Editing a minibinder against an HNH endonuclease motif protein

The target is an HNH endonuclease signature motif containing protein from Intrasporangiaceae.

Target sequence: MNTYAPLNEPSRLWDRVDLDGDCWVWLGPVNQSGYGHLRRFGYVHRLAWELLRGPILDGMTVDHLCRNRICVRPDHLELVSRAENVRRENAARDRCPQGHVYDAANTYVYKKKRGCRTCRAAQSRRSARASDHGGGAS

Starting binder: MTFKELAKKVYKMEVDEKNKELAEKIKEEIKKNPELVFSENEVDGKPAYSVIYENKIYLVAGNRLVELQPLR

Modelled complex:
Amino acid sequence: MNTYAPLNEPSRLWDRVDLDGDCWVWLGPVNQSGYGHLRRFGYVHRLAWELLRGPILDGMTVDHLCRNRICVRPDHLELVSRAENVRRENAARDRCPQGHVYDAANTYVYKKKRGCRTCRAAQSRRSARASDHGGGAS
Amino acid sequence: MTFKELAKKVYKMEVDEKNKELAEKIKEEIKKNPELVFSENEVDGKPAYSVIYENKIYLVAGNRLVELQPLR
């Protein structure tokens, strides 16, 4: 646990950063989710972004490209929309919402989003009016 | 190491003529645009500036500097 005194100004966050590795590692307080967090100033990686890159528009989040939640190195951070962050989290999952594996045989791509062939096949069977067709078109 | 500790190391580096010229250019830019400095440290009564310059991040200490990204 870090023993540094509370910060009085946001720019003083840089006093609590370790530069030895590839990441710039936050040495101050960390919340339950593993993110650097300051009671008066919020998430440290967001504060670092604001200090180096400028304001964060409403509805935007700062994501860690390095996957290290306490990193504040600016080229390891990316400004993304909340919707895109949700899409990325879903895309990292190995199964569709119905539990089918996204392997090569079960995955198709439509409008830059992946889909589950098993779920699509079940949906096509519900179109009971369709006559038997000879094709395996997706 | 912290930014303060890095500043101490930079003050002890050998002077390189190319970096000396760049350090002087950056210090002139700081005079015009002090908002480019995001952290300032003091080493034995001398300032060290962590600064954004031409889309890079430097720590400038006297006539010496290092580029902070990447550090190694």

Every structure and every change in binding described here is a computational prediction, and none has been checked by measurement.

The starting binder serves as the reference, and the first variant makes the edit V37K. Binder V37 lies in a loop and has no steady contact with the target. Computed binding goes down sharply, and the complex can no longer be modelled with confidence. Since the valine had no steady contact to lose, the contacts do not explain this result. The edit is dropped.

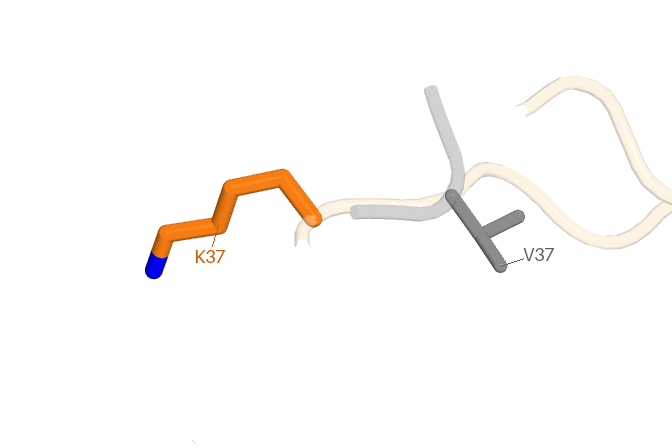
V37K laid onto the earlier pose, with the old side chain gray, the new one orange, and no target residue (blue in these close-ups) near enough to be drawn. These views use one predicted model apiece and draw its polar contacts as dashes; the description keeps to bonds found in a majority of the models.

Next comes N41W, in the binder's first strand, where the asparagine only grazes target D15. The modelled interaction is essentially unchanged. The tryptophan rests against target W14 and forms a hydrogen bond with D15, as suits a broad ring carrying an NH donor. Plausible new contacts evidently do not guarantee a predicted gain, and the reference stays as it is.

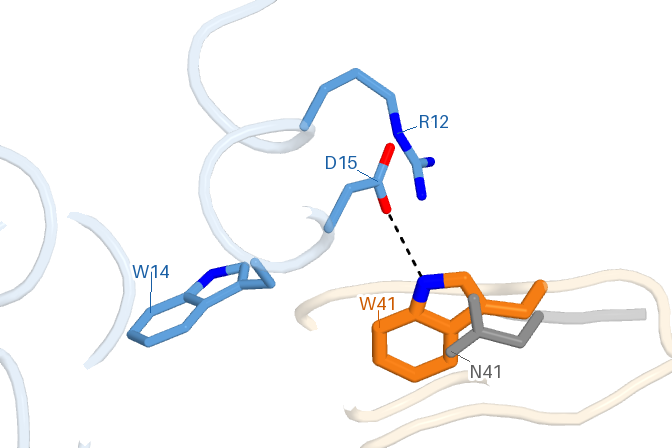
N41W beside target R12, W14 and D15.

The following variant combines N41W with S50I, Q69E and P70E. Binder N41 is again at the edge of target D15, and Q69, in the fourth strand, lies against target W24 and P74. Neither S50, in the second strand, nor P70 has a steady contact. The predicted effect is positive, and this variant becomes the reference, with all four edits carried forward.

Binder W41 again meets target W14 and D15, and I50 adds a hydrophobic side chain against W14. Binder E69 lies along target R73, P74 and D75, forming a salt bridge with R73 and a hydrogen bond to the backbone of D75, though it also comes near the negative charge of D75. Binder E70 has no steady partner. Meanwhile binder F38 trades target W14 for L51, and binder I57 trades target W24 for L52. Fuller cover of W14 and the new charge pair are both plausible reasons for the gain. N41W was not enough alone, but no single edit can be given the credit.

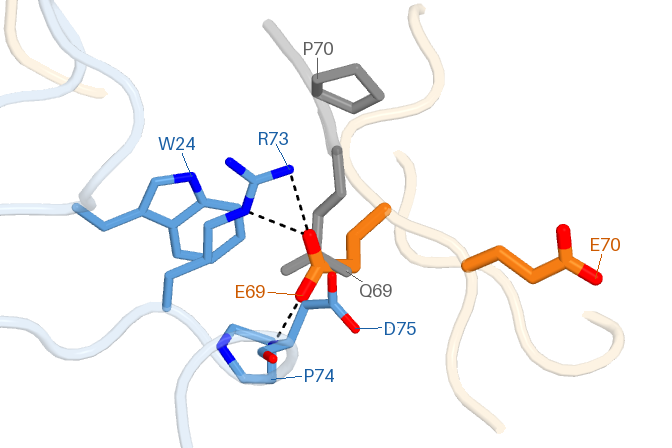
Q69E and P70E, shown with target W24, R73, P74 and D75.

W41F, G45D, I52L and E69A are then made together. In the reference, binder W41 engages target W14 and D15, loop residue G45 has no steady contact, I52 in the second strand rests on target L52, and E69 pairs with target R73. This variant scores below the reference and is set aside. The new F41 and D45 have no steady contacts, the leucine at binder position 52 hardly reaches target L52, and A69 touches target W24. Binder I57 picks up target P74. Phenylalanine cannot donate the hydrogen bond to D15 and alanine cannot form the salt bridge, so either loss may contribute, as may the looser fit at position 52.

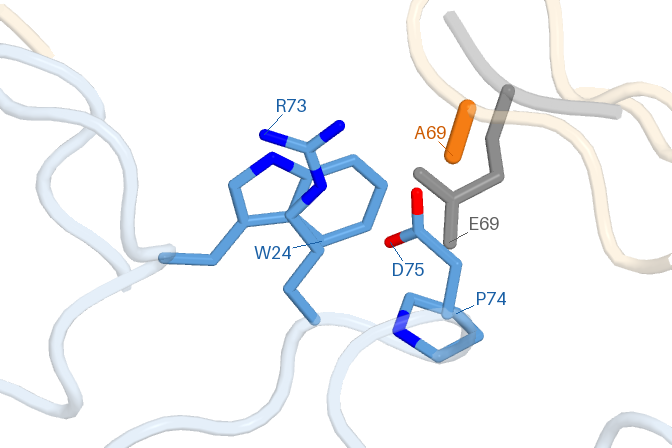
E69A among target W24, R73, P74 and D75.

Another variant carries F3I, E42L, I57L and R72P. Binder F3, in the first helix, sits among target W14, V17, L19 and W24. Binder E42 has no steady contact, I57 in the third strand touches target L52, and the terminal R72 forms a salt bridge with target D75. The modelled interaction gets much weaker, with no reliable placement of the binder, so the edits are discarded. A smaller side chain may fill the hydrophobic patch around F3 poorly, and proline removes a charge pair, but these effects cannot be separated.

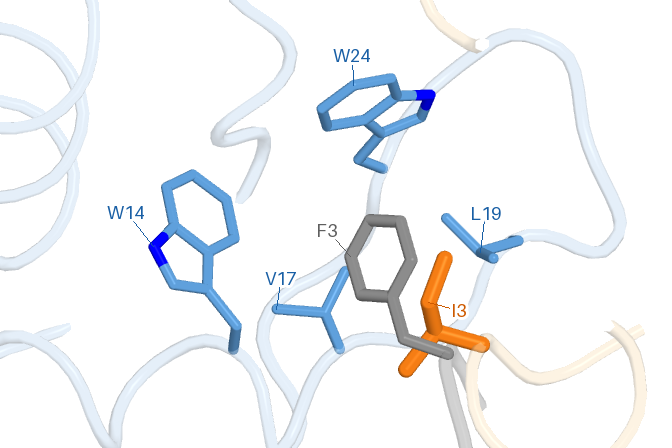
F3I laid onto the earlier pose, with target W14, V17, L19 and W24.

I52M alters just the binder isoleucine that rests on target L52. Computed binding goes down, and the reference is kept. The methionine makes only glancing contact with L52, much as leucine did. The likely lesson is that shape matters here as well as hydrophobicity: isoleucine branches close to the backbone and may hold its bulk where the target can meet it.

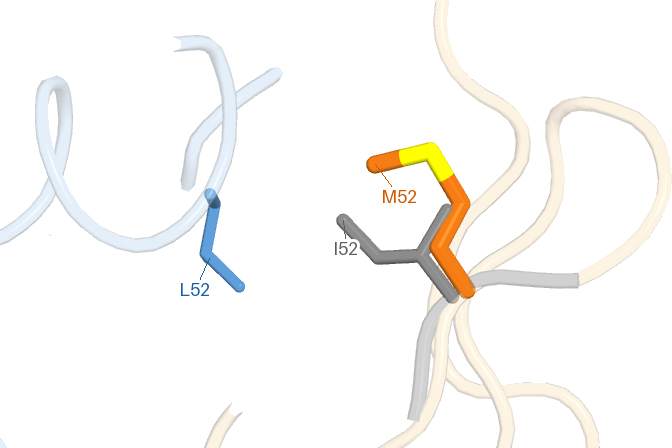
I52M next to target L52.

M1N changes the binder's first residue, whose backbone forms hydrogen bonds with target D18 and D20 and with the backbone of L19. The predicted effect is strongly negative, and the edit is not kept. Asparagine retains the bonds to D18 and L19 but loses D20, and the binder shifts on the target. Binder S39, E40 and I50 gain contacts with target W14, S11 and L52 respectively, while I57 leaves target L52 and both E69 and L71 leave target P74. Although the methionine bonds through its backbone, its side chain may help position this end of the chain.

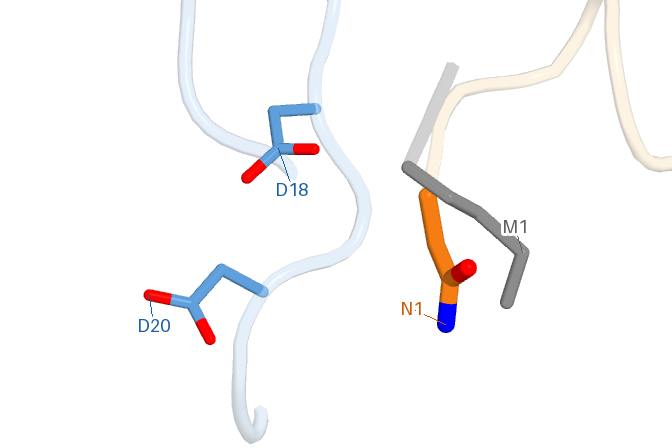
M1N with target D18 and D20.

F38L replaces a binder loop residue that lies against target L51 and L52. The variant scores about level with the reference, which stands. Leucine keeps the contact with L52 only. Binder S39 gains a hydrogen bond to target D15 and I57 regains target W24, while W41 loses target W14. These exchanges may cancel, and the ring at position 38 appears dispensable.

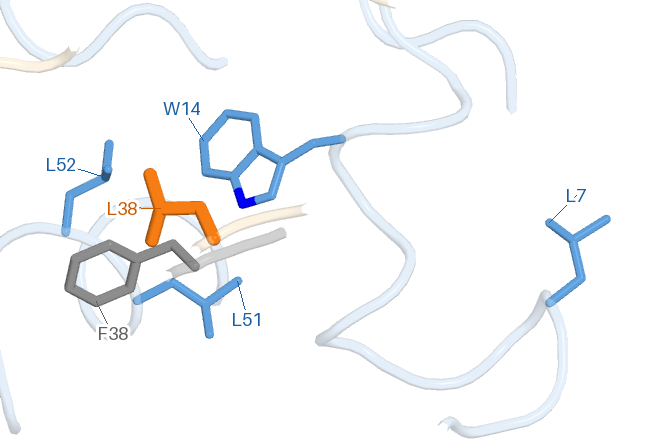
F38L with target L7, W14, L51 and L52.

The next set is M1K, S39T, W41N and E42T. Binder M1 bonds to the target loop from D18 to D20, S39 in the first strand touches target W14, W41 engages W14 and D15, and E42 has no steady contact. Computed binding falls a long way, and none of the edits is retained.

Binder K1 preserves the backbone bonds. T39 touches target S11 and W14 and forms hydrogen bonds with W14 and the backbone of L51, N41 touches only S11, and T42 still has no steady partner. The binder shifts, bringing its T2 to target D15 and its V37 to target L52 and R53, but pulling F3 away from target V17, L19 and W24. That lost hydrophobic packing probably outweighs the additions, though which edit causes the shift is unresolved.

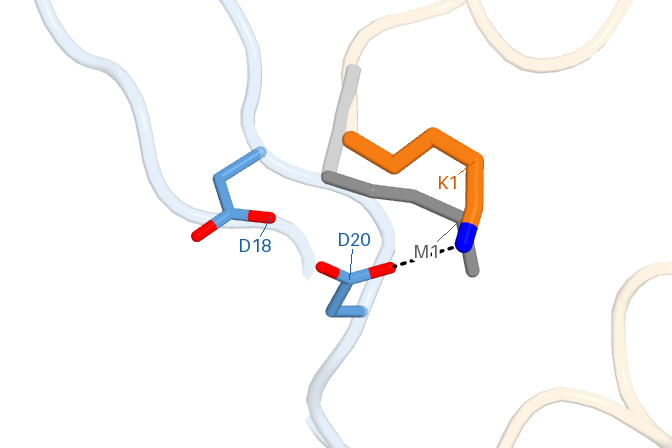
M1K with target D18 and D20.

L6F edits a residue of the binder's first helix that leans on target L19. The modelled interaction becomes far weaker, so leucine stays. Phenylalanine still touches L19, and binder F38 gains a contact with target W14, so the contacts offer no clear explanation. One possibility is that the larger ring crowds the helix.

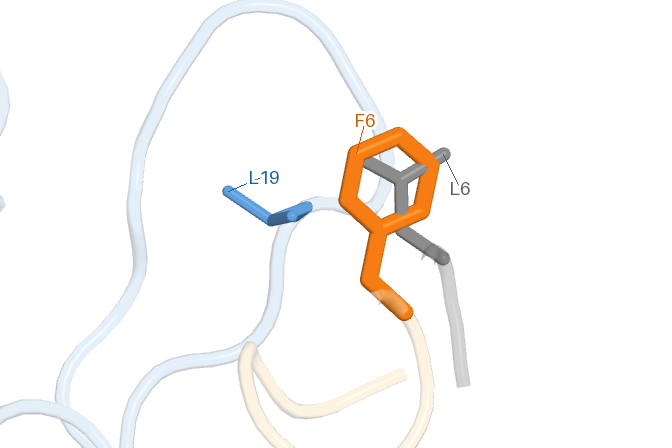
L6F against target L19.

F3S, L68A, E69Q and R72K are tried as a group. Binder F3 occupies the patch formed by target W14, V17, L19 and W24, and L68 in the fourth strand also rests on W24. Binder E69 and R72 form salt bridges with target R73 and D75 respectively. The variant scores far below the reference and is dropped, having yielded no trustworthy model of the complex. Serine and alanine both take hydrophobic bulk away from W24, and glutamine removes the charge facing R73, whereas lysine at least stays positive. Several losses may be adding up.

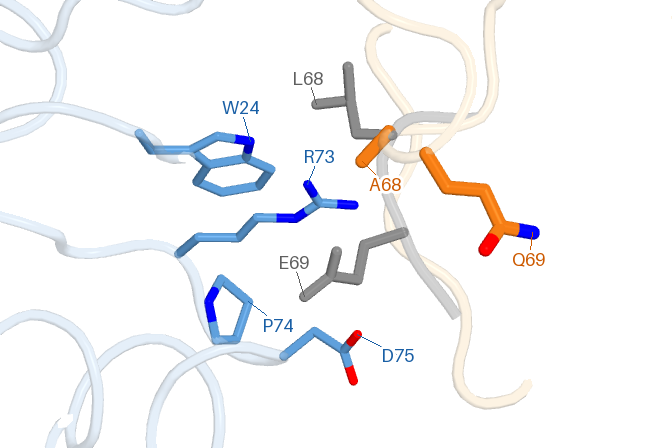
E69Q and L68A laid onto the earlier pose, with target W24, R73, P74 and D75.

S39I swaps the small binder serine that touches target W14 for a branched hydrophobic residue. The predicted effect is negative, and serine is kept. Isoleucine contacts both target S11 and W14, so lost contact is not the explanation. This spot may have little room for extra bulk, or may suit a hydroxyl better.

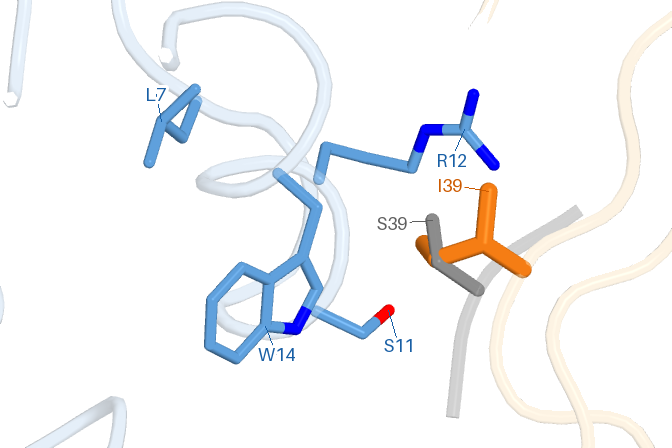
S39I with target L7, S11, R12 and W14.

F38M returns to the binder phenylalanine beside target L51 and L52. Computed binding holds steady, and the reference is unchanged. Methionine keeps L51 where leucine kept L52, which suggests that this position accepts several hydrophobic shapes.

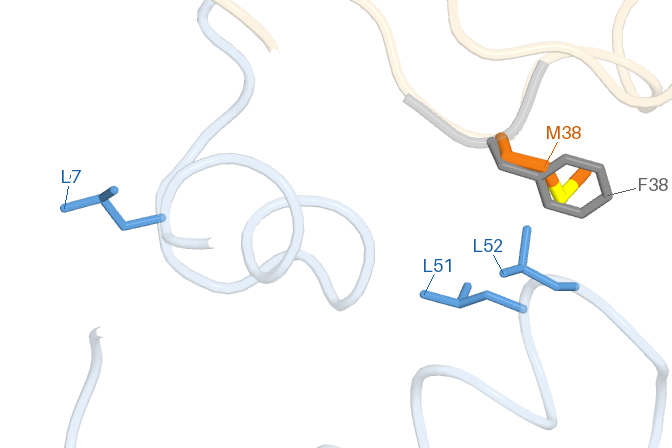
F38M with target L7, L51 and L52.

V37K is now made in the current reference, where binder V37 just brushes target L7. The modelled interaction gets stronger, and this variant becomes the reference, adding K37 to the four edits already held. The lysine lies against target L52 and G54, probably using the hydrocarbon part of its long side chain, as no salt bridge appears. The binder also shifts. Its T2 meets target V17, F3 forms a backbone hydrogen bond with V17, and K4 meets target D15, while F38 loses its packing on target L51 and L52, and I57 leaves L52.

The same edit was strongly unfavorable in the predictions for the starting binder. Its value therefore depends on the background, perhaps because the four intervening edits support a pose in which lysine is useful.

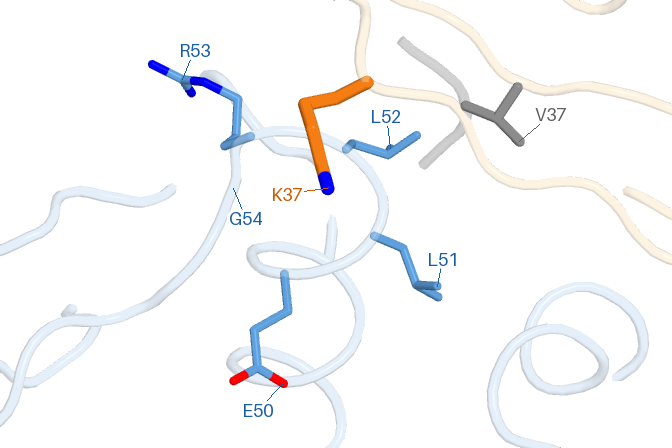
V37K with the old binder laid onto the new pose, beside target E50, L51, L52, R53 and G54.

L6V shortens the binder leucine, which in the new reference only skims target L19. The predicted effect is neutral, and the edit is not adopted. Valine sits against L19. Taken with L6F, which was tested in the previous reference, this suggests that the position tolerates a smaller aliphatic residue more readily than a large ring.

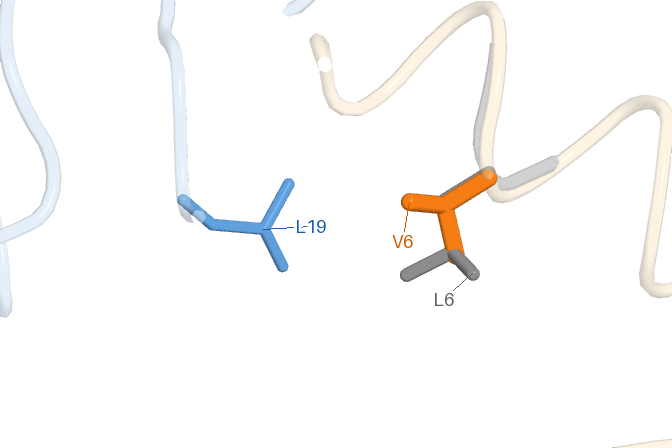
L6V against target L19.

A further variant joins T2F, F38W, I52W and L71K. Binder T2 touches target V17, F38 is only lightly in contact with target L51 and L52, I52 rests on target L52 and P74, and L71 on target D75. Computed binding goes down, leaving the reference in place.

Binder F2 lies against target D18 and L27, with a backbone hydrogen bond to D18, and W38 remains marginal. W52 moves to target P74 and D75, and K71 makes a backbone hydrogen bond to target D22. Binder I50 reaches target W24 and L68 bonds through its backbone to target R73, but E70 comes near the like charge of target D75. Binder M1, K4 and K37 lose target D20, D15 and G54 respectively. The large rings may be displacing well-fitted contacts, though no one edit can be blamed.

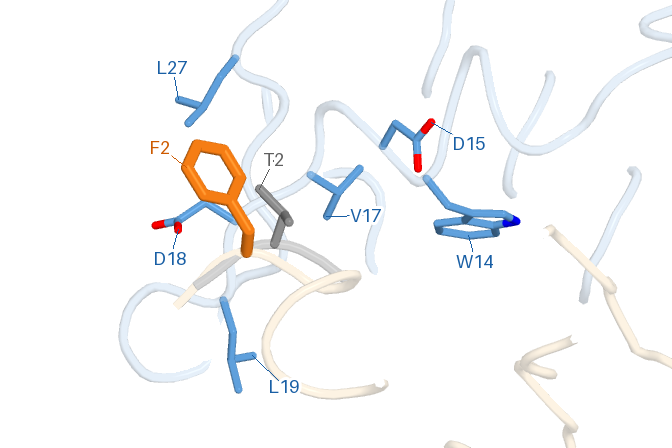
T2F with target W14, D15, V17, D18, L19 and L27.

The best design overall carries V37K, N41W, S50I, Q69E and P70E. It scores far above the starting binder, and its interface is predicted with confidence.

Final binder: MTFKELAKKVYKMEVDEKNKELAEKIKEEIKKNPELKFSEWEVDGKPAYIVIYENKIYLVAGNRLVELEELR

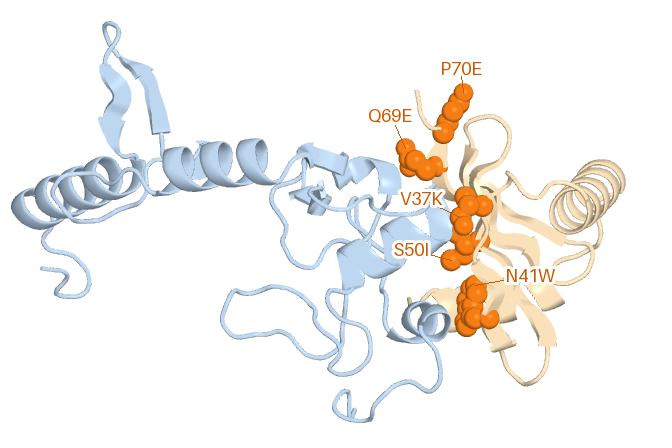
The final complex, with the target pale blue, the binder pale orange and the side chains that differ from the start as orange spheres.

For this target, the predictions favor hydrophobic cover of W14, V17, L19 and W24. Binder F3 supplies an aromatic ring that spans them, S39, W41 and I50 surround target W14, and I57 and L68 meet target W24. Around target L52 they favor isoleucine at binder position 52 and, once the other four edits are present, lysine at 37. Polar contacts border this surface. The backbone of binder M1 bonds to target D18, L19 and D20, and the backbones of E40 and E42 to target S11 and R12. Binder S39 and W41 offer hydrogen bonds to target W14 and D15, and an acidic residue at 69 pairs with target R73. The individual worth of the residues at 41, 50 and 69 remains uncertain.

The predictions argue against asparagine at binder position 1, a large ring at 6, isoleucine at 39 and methionine at 52. Every variant that replaced F3, I52 or E69 also had weaker computed binding, although most carried other edits too. Position 38 is more forgiving, accepting leucine or methionine where they were tried. Throughout, the predictions favor preserving this fitted core over simply adding bulk or contacts.